Designing a nanobody against a bacterial DUF1844 domain-containing protein

The surface that the nanobody covers on this DUF1844 domain-containing protein is mostly helical. Two helical stretches present leucines, phenylalanines and small serines, bordered by polar and charged side chains and a loop containing proline.

Target sequence: MDEKSAGGIDFYTFVLSLASSAFVHLGDAPHPDTGLPGKPDLALAHQTIDILAMLREKTKGNLTAEEEQFIDHLLTDLRLRYVSRQGGKPE

Starting nanobody: QLQLVESGGGLVQAGGSLRLSCTASGSAYFMGWFRQGPGKEREFVAVINVDSGFTYYVDSVKGRFTISRDNAKNTLYLQMNSLKSEDTAVYYCAASRGIHFGGDLYWGKGTRVTVSS

The two are predicted to dock like this:
Amino acid sequence: MDEKSAGGIDFYTFVLSLASSAFVHLGDAPHPDTGLPGKPDLALAHQTIDILAMLREKTKGNLTAEEEQFIDHLLTDLRLRYVSRQGGKPE
Amino acid sequence: QLQLVESGGGLVQAGGSLRLSCTASGSAYFMGWFRQGPGKEREFVAVINVDSGFTYYVDSVKGRFTISRDNAKNTLYLQMNSLKSEDTAVYYCAASRGIHFGGDLYWGKGTRVTVSS
Repeated sequence: MDEKSAGGIDFYTFVLSLASSAFVHLGDAPHPDTGLPGKPDLALAHQTIDILAMLREKTKGNLTAEEEQFIDHLLTDLRLRYVSRQGGKPE
Repeated sequence: QLQLVESGGGLVQAGGSLRLSCTASGSAYFMGWFRQGPGKEREFVAVINVDSGFTYYVDSVKGRFTISRDNAKNTLYLQMNSLKSEDTAVYYCAASRGIHFGGDLYWGKGTRVTVSS
């Protein structure tokens, strides 16, 4: 029996799983095992955000208003964090 | 390897309240609650972003349910007020860590909530 999933996957669980992975690769939030920021991998962060963005586009017209708000808010947050990590502090 | 144990389910009259707890063996980026009612698919209830504390709720529970977390105890709560018969379900704690690509999603075994009229 797989401890990771017992009831299958749905839109919310899939989006949360991908968003969590993006947080890991951004490395700006406390890591759940250590409580400290992790080591960033911005290429993987970008890829994961792109996967979420592709999912958002491919589901256009097929989401409830709640689902749209959920993924759009997460994408906005992740994109802002990505840009911040990539550029560092403003010049 | 993250273990989640729910408690606090039971029988309650409509209009009543219950607080569910979920004790976790570690932390996650997101923690939340899903539920499965009789003859229904599992549905999203609420989630909290552990880092920011921002919360998301399904519309049917907004204003009645409050998700919260005690970071020191790695314990997730769901305060359920103004319960309705439609809230009858097995409630599952879930956590998403994302340590591996595609994310790590963990589930508890569930706690049963029955709302009687």

All structures here are modelled, and computation, not measurement, decides whether a substitution strengthens, weakens or preserves binding. Numbering runs sequentially along each chain, without an antibody scheme. Substituted residues always belong to the binder, and the residues they touch to the target. Each trial modifies the running best, and its substitutions are dropped unless we say they are kept.

1. Gly98Ala adds a methyl group where glycine just grazes the target's Ser17, Ser20, Ser21 and Val24. Swap it in and the nanobody ends up a far weaker predicted binder. No reliable pose emerges, which suggests that the backbone lies too close to the helix to admit a side chain.

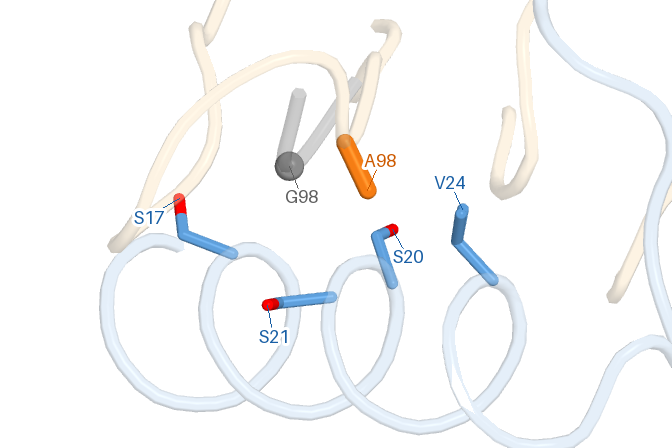
Gly98Ala, with the old residue in gray, the new in orange, and target Ser17, Ser20, Ser21 and Val24 in blue. The close-ups each come from a single predicted structure, whose polar contacts are dashed; a bond that most other predictions lack is treated as absent in the text.

2. Phe30Tyr adds a hydroxyl to a ring resting against target Leu16, Ala19, Phe23 and Leu74. The short version: better predicted binding, and Tyr30 is kept. The ring trades Phe23 for Ser20, while binder Tyr29 gains a hydrogen bond to the target's Pro30 backbone and binder Phe54 reaches Leu74. A ring with a polar tip may suit this mostly hydrophobic patch with its serine.

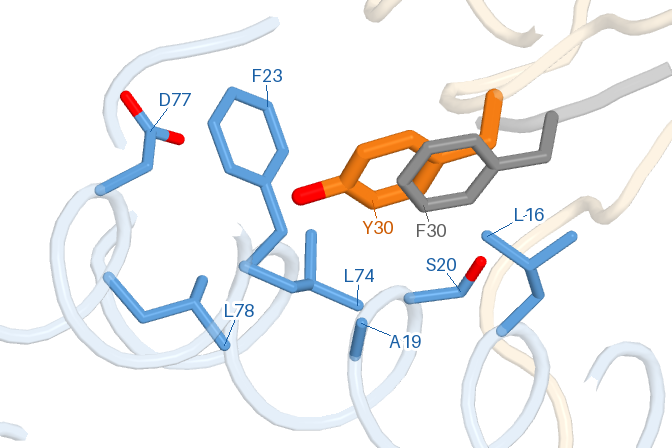
Phe30Tyr among target Leu16, Ala19, Ser20, Phe23 and Leu74.

3. Tyr30His comes with Asp51Ala. The tyrosine touches target Leu16, Ala19, Ser20 and Leu74, and the aspartate Phe23 and Ala29. With this pair, computed affinity falls. His30 hydrogen-bonds to Ser20 but loses Leu74, and Ala51 retains only Phe23. Reduced packing is a plausible cause, though we cannot divide the blame.

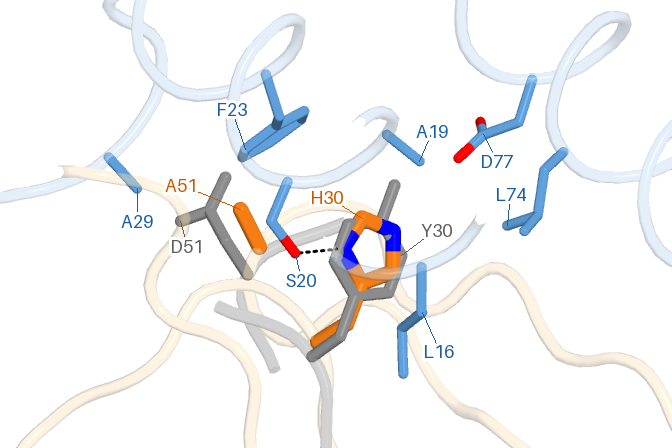
Tyr30His and Asp51Ala with target Leu16, Ser20, Phe23, Ala29 and Leu74.

4. Ser27Asn enlarges a polar residue lying against Pro32 in the target's loop. After this substitution, the binder is expected to match the running best in affinity. Asparagine makes the same contact, and its amide apparently adds nothing.

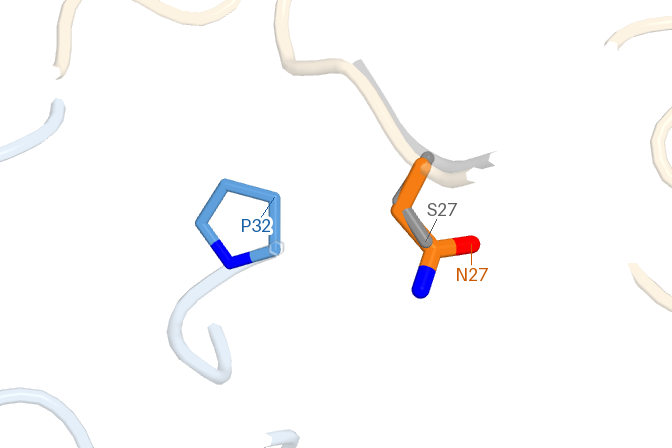
Ser27Asn beside target Pro32.

5. Ser52Asp places a negative charge where serine touches target Arg81. Swap it in and the design ends up a much weaker binder in the model, with no dependable pose. A salt bridge might have seemed likely, but target Asp77 and the binder's own Asp51 are nearby and may repel another carboxylate.

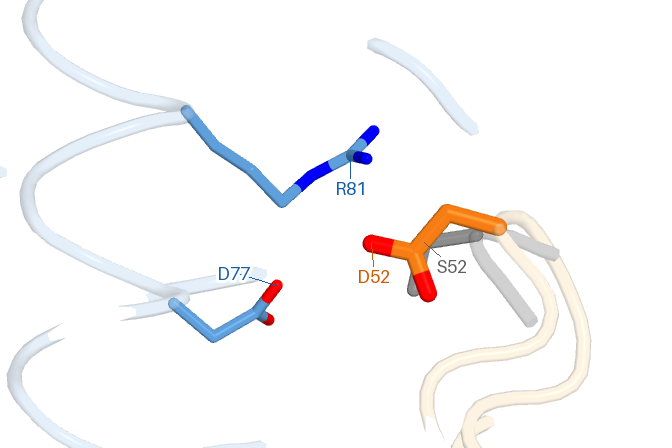
Ser52Asp, overlaid on the earlier design's pose, with target Asp77 and Arg81.

6. Ser27Met and Tyr30Ser alter, respectively, the contact with target Pro32 and the ring against Leu16, Ala19, Ser20 and Leu74. In short, predicted binding is far worse. The binder cannot be placed with confidence. Losing the large ring is the natural suspect, but neither substitution is tested alone.

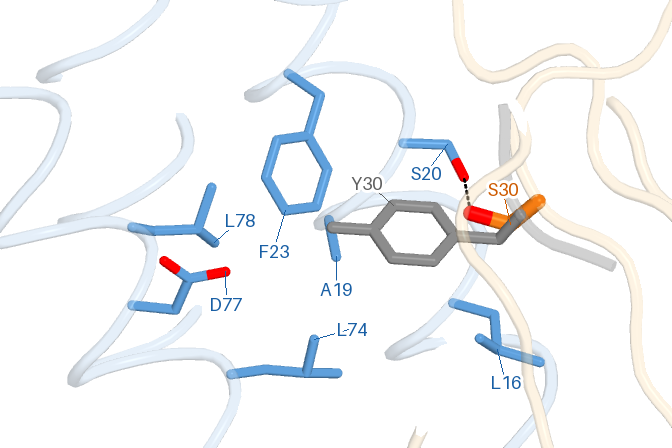
Tyr30Ser with target Leu16, Ala19, Ser20 and Leu74.

7. Tyr56His shrinks a ring that lies against target Gln69, Phe70 and His73 and hydrogen-bonds to Gln69. With it, modelled affinity rises sharply, and His56 is kept. Histidine touches the same three residues but hydrogen-bonds to His73 instead. The compact imidazole probably offers better bonding geometry while preserving the packing.

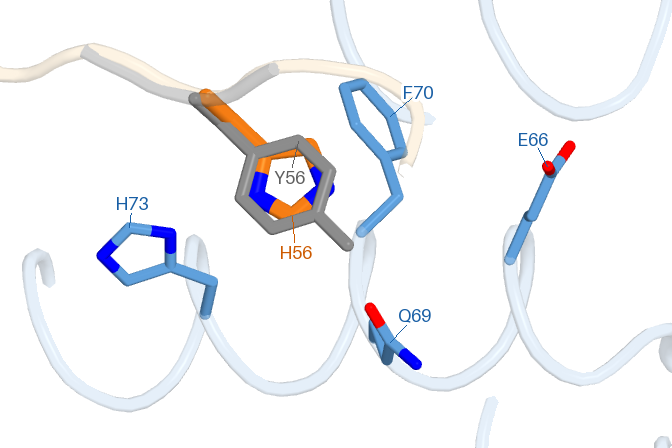
Tyr56His near target Glu66, Gln69, Phe70 and His73.

8. Arg97Trp replaces a side chain that touches target Pro32 and forms a salt bridge with Asp33. After it, the binder shows a predicted loss of affinity relative to the running best. Tryptophan spreads over His31, Pro32 and Asp33 but cannot pair charges. Binder Gly98 also loses its backbone hydrogen bond to Ser21, and binder Ile99 its contact with Pro32. These losses seem to outweigh a salt bridge gained between binder Asp51 and target Arg81.

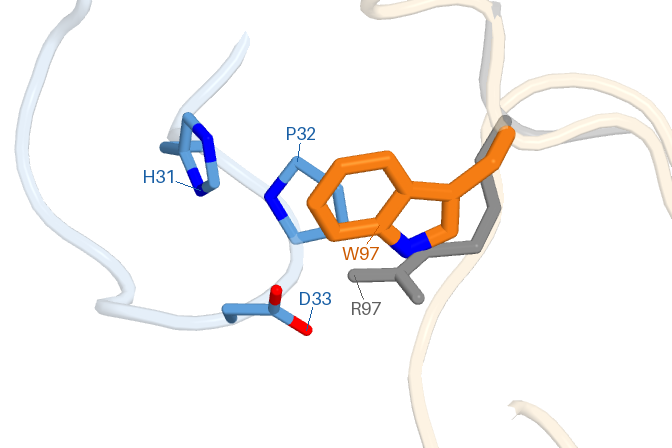
Arg97Trp beside target His31, Pro32 and Asp33.

9. Phe54Gly removes a ring that covers target His73, Leu74 and Asp77. Swap in glycine and we get a far weaker predicted binder. Position 54 has no lasting contact, and binder His56 loses its bond to His73. New contacts elsewhere, including a hydrogen bond from binder Tyr30 to Asp77, do not compensate. The ring probably both buries helix surface and supports the neighboring histidine pair.

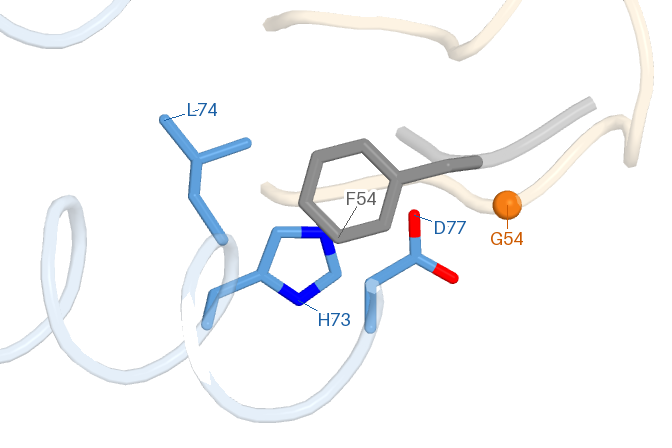
Phe54Gly with target His73, Leu74 and Asp77.

10. Gly102Gln adds a side chain where the backbone hydrogen-bonds to target Ser17. The short version: no real change in expected binding. Glutamine finds no steady partner, and both that bond and the one from binder Gly98 to Ser21 disappear. Neither bond appears essential.

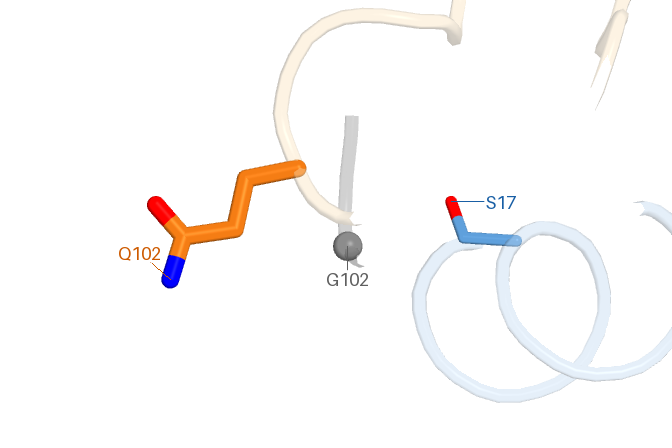
Gly102Gln near target Ser17.

11. Tyr30Ile puts a branched aliphatic side chain in place of the ring on target Leu16, Ala19, Ser20 and Leu74. With it, computed affinity falls steeply, and no trustworthy pose remains. Hydrophobicity alone seems insufficient, perhaps because isoleucine lacks the ring's reach and flatness.

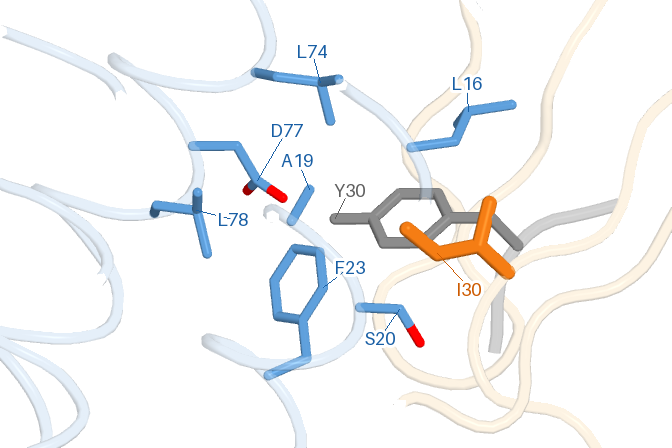
Tyr30Ile among target Leu16, Ala19, Ser20 and Leu74.

12. His56Leu exchanges the imidazole that touches target Gln69, Phe70 and His73, bonding to the last. Afterward, the model shows a large loss of affinity against the running best. Leucine still meets Phe70 and His73, but Gln69 and the hydrogen bond are gone. This partly polar site appears to reward more than nonpolar packing.

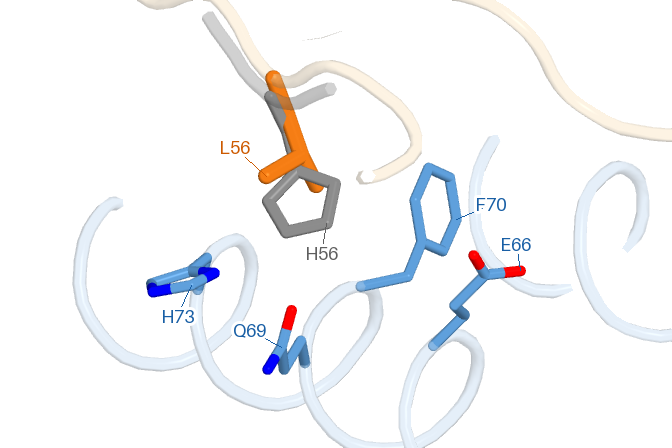
His56Leu with target Gln69, Phe70 and His73.

13. Asp51Lys and Phe54Arg bring in two positive charges. The aspartate touches target Phe23 and Ala29, and the phenylalanine His73, Leu74 and Asp77. Swap in both and predicted binding ends up far weaker. Lys51 hydrogen-bonds to the target's Asp28 backbone, and Arg54 forms a salt bridge with Asp77 but loses Leu74, while packing shifts elsewhere. Polar contacts must pay for displacing water and may not replace hydrophobic burial, although the two effects are not separated here.

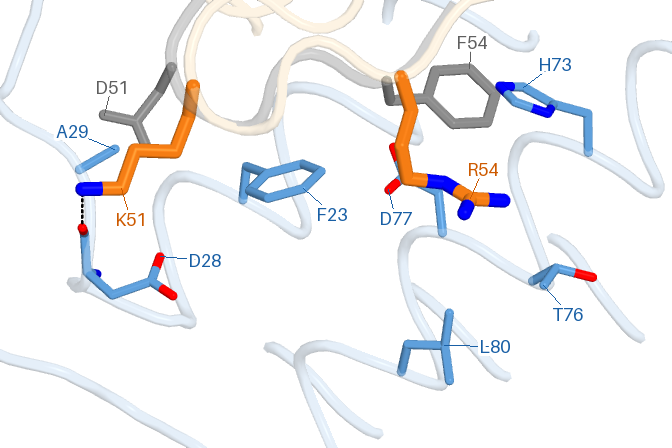
Asp51Lys and Phe54Arg with target Phe23, Asp28, Ala29, His73 and Asp77.

14. Tyr30Trp and Leu105Phe enlarge two side chains, the first on target Leu16, Ala19, Ser20 and Leu74, the second on Thr13. In brief, much worse binding is expected. Trp30 keeps its partners and Phe105 adds Leu16 and Ser17, yet binder Tyr29 loses Phe23, and binder Ser96 and Gly98 lose backbone hydrogen bonds to Ser20 and Ser21. Bulk at either position may push neighboring residues off the helix.

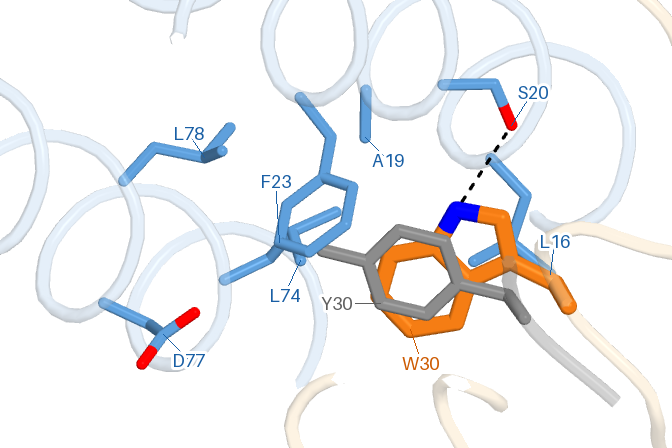
Tyr30Trp among target Leu16, Ala19, Ser20, Phe23 and Leu74.

15. Phe54Met and His56Phe change both rings around target His73; the first also touches Leu74 and Asp77, the second Gln69 and Phe70. With the pair, predicted affinity falls. All those contacts survive and binder Asp51 gains a salt bridge to Arg81, but the hydrogen bond to His73 is lost. That loss, methionine's greater flexibility, or both could be responsible.

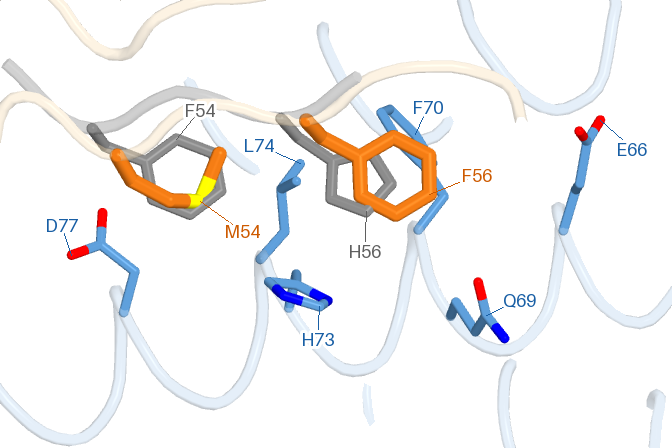
Phe54Met and His56Phe along target Gln69, Phe70, His73, Leu74 and Asp77.

16. Tyr30Met offers a flexible chain in place of the ring touching target Leu16, Ala19, Ser20 and Leu74. After it, the binder shows lower computed affinity than the running best. Methionine gains Phe23 but gives up Ala19 and Leu74. Binder Tyr29 and Asp51 both lose Phe23, and binder Ser96 loses its backbone bond to Ser20. A rigid ring probably spans the two helices better.

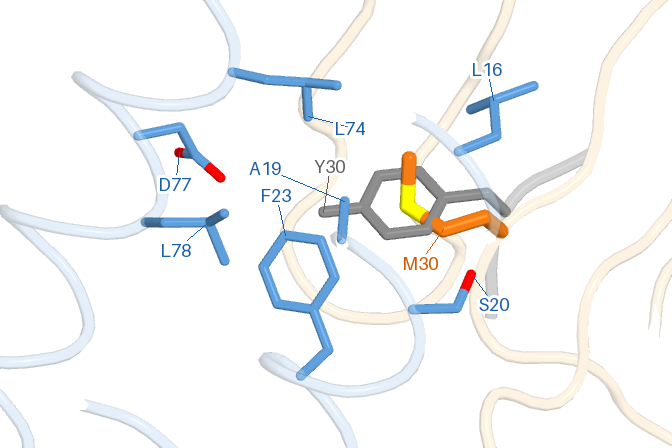
Tyr30Met with target Leu16, Ala19, Ser20, Phe23 and Leu74.

17. Val47Leu lengthens a side chain touching target Leu16, and Ser52Ala removes a hydroxyl that now hydrogen-bonds to Arg81. Swap in both and the nanobody ends up a stronger predicted binder, so both are kept. Leu47 reaches Phe70 as well as Leu16, while Ala52 makes no stable contact. Binder Asp51 leaves Phe23 and Ala29 for a salt bridge with Arg81, and binder Tyr30 and Val50 meet Phe23 as Asn49 leaves it. Fuller hydrophobic packing and this rearrangement may both help; neither substitution can be credited alone.

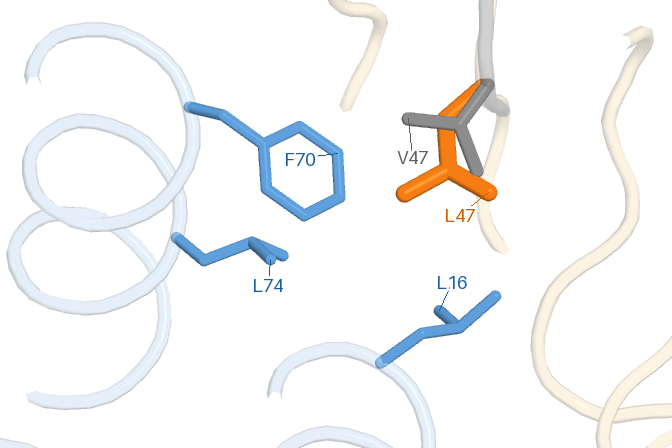
Val47Leu with target Leu16, Phe70 and Leu74.

18. Thr55His changes a residue that only brushes target His73. After it, expected affinity is about level with the running best. Histidine makes equally little contact, so this position probably contributes little to the interface.

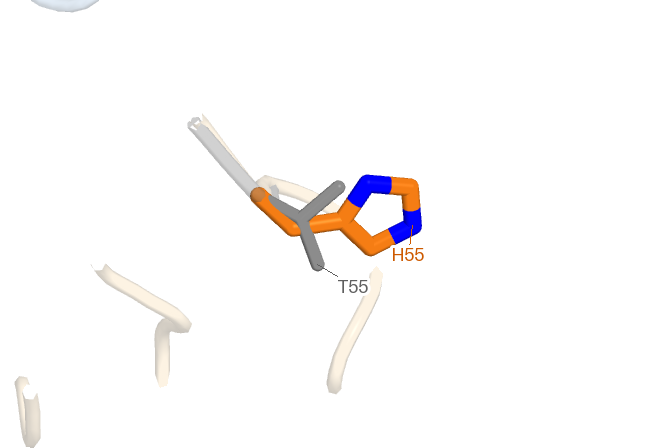
Thr55His, with no target residue close enough to draw.

The best design overall comes from trial 17 and carries Phe30Tyr, Val47Leu, Ser52Ala and Tyr56His. It is predicted to bind far better than the starting nanobody, with a confidently modelled interface.

Final nanobody: QLQLVESGGGLVQAGGSLRLSCTASGSAYYMGWFRQGPGKEREFVALINVDAGFTHYVDSVKGRFTISRDNAKNTLYLQMNSLKSEDTAVYYCAASRGIHFGGDLYWGKGTRVTVSS

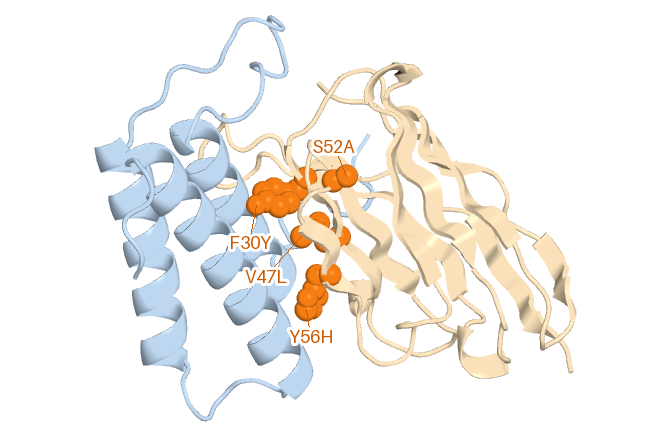
The whole final complex, with the target in pale blue, the binder in pale orange, and side chains that differ from the start as orange spheres.

What does this target want? The predictions favor three rings on the binder: tyrosine at 30 against target Leu16, Ala19, Ser20, Phe23 and Leu74; phenylalanine at 54 across His73, Leu74 and Asp77; and histidine at 56, which both packs and hydrogen-bonds to His73. They also favor glycine at binder position 98, close to the helix, arginine at 97 to pair with target Asp33, and leucine at 47 together with alanine at 52. Binder positions 27, 55 and 102 each accept the one substitution tested there alone, without gain.

The predictions disfavor aliphatic replacements at 30 or 56, removal of the ring at 54, tryptophan at 97, an acid at 52, and even a methyl group at 98. In these models, an added salt bridge or a broader contact does not make up for disturbing a side chain that already fits.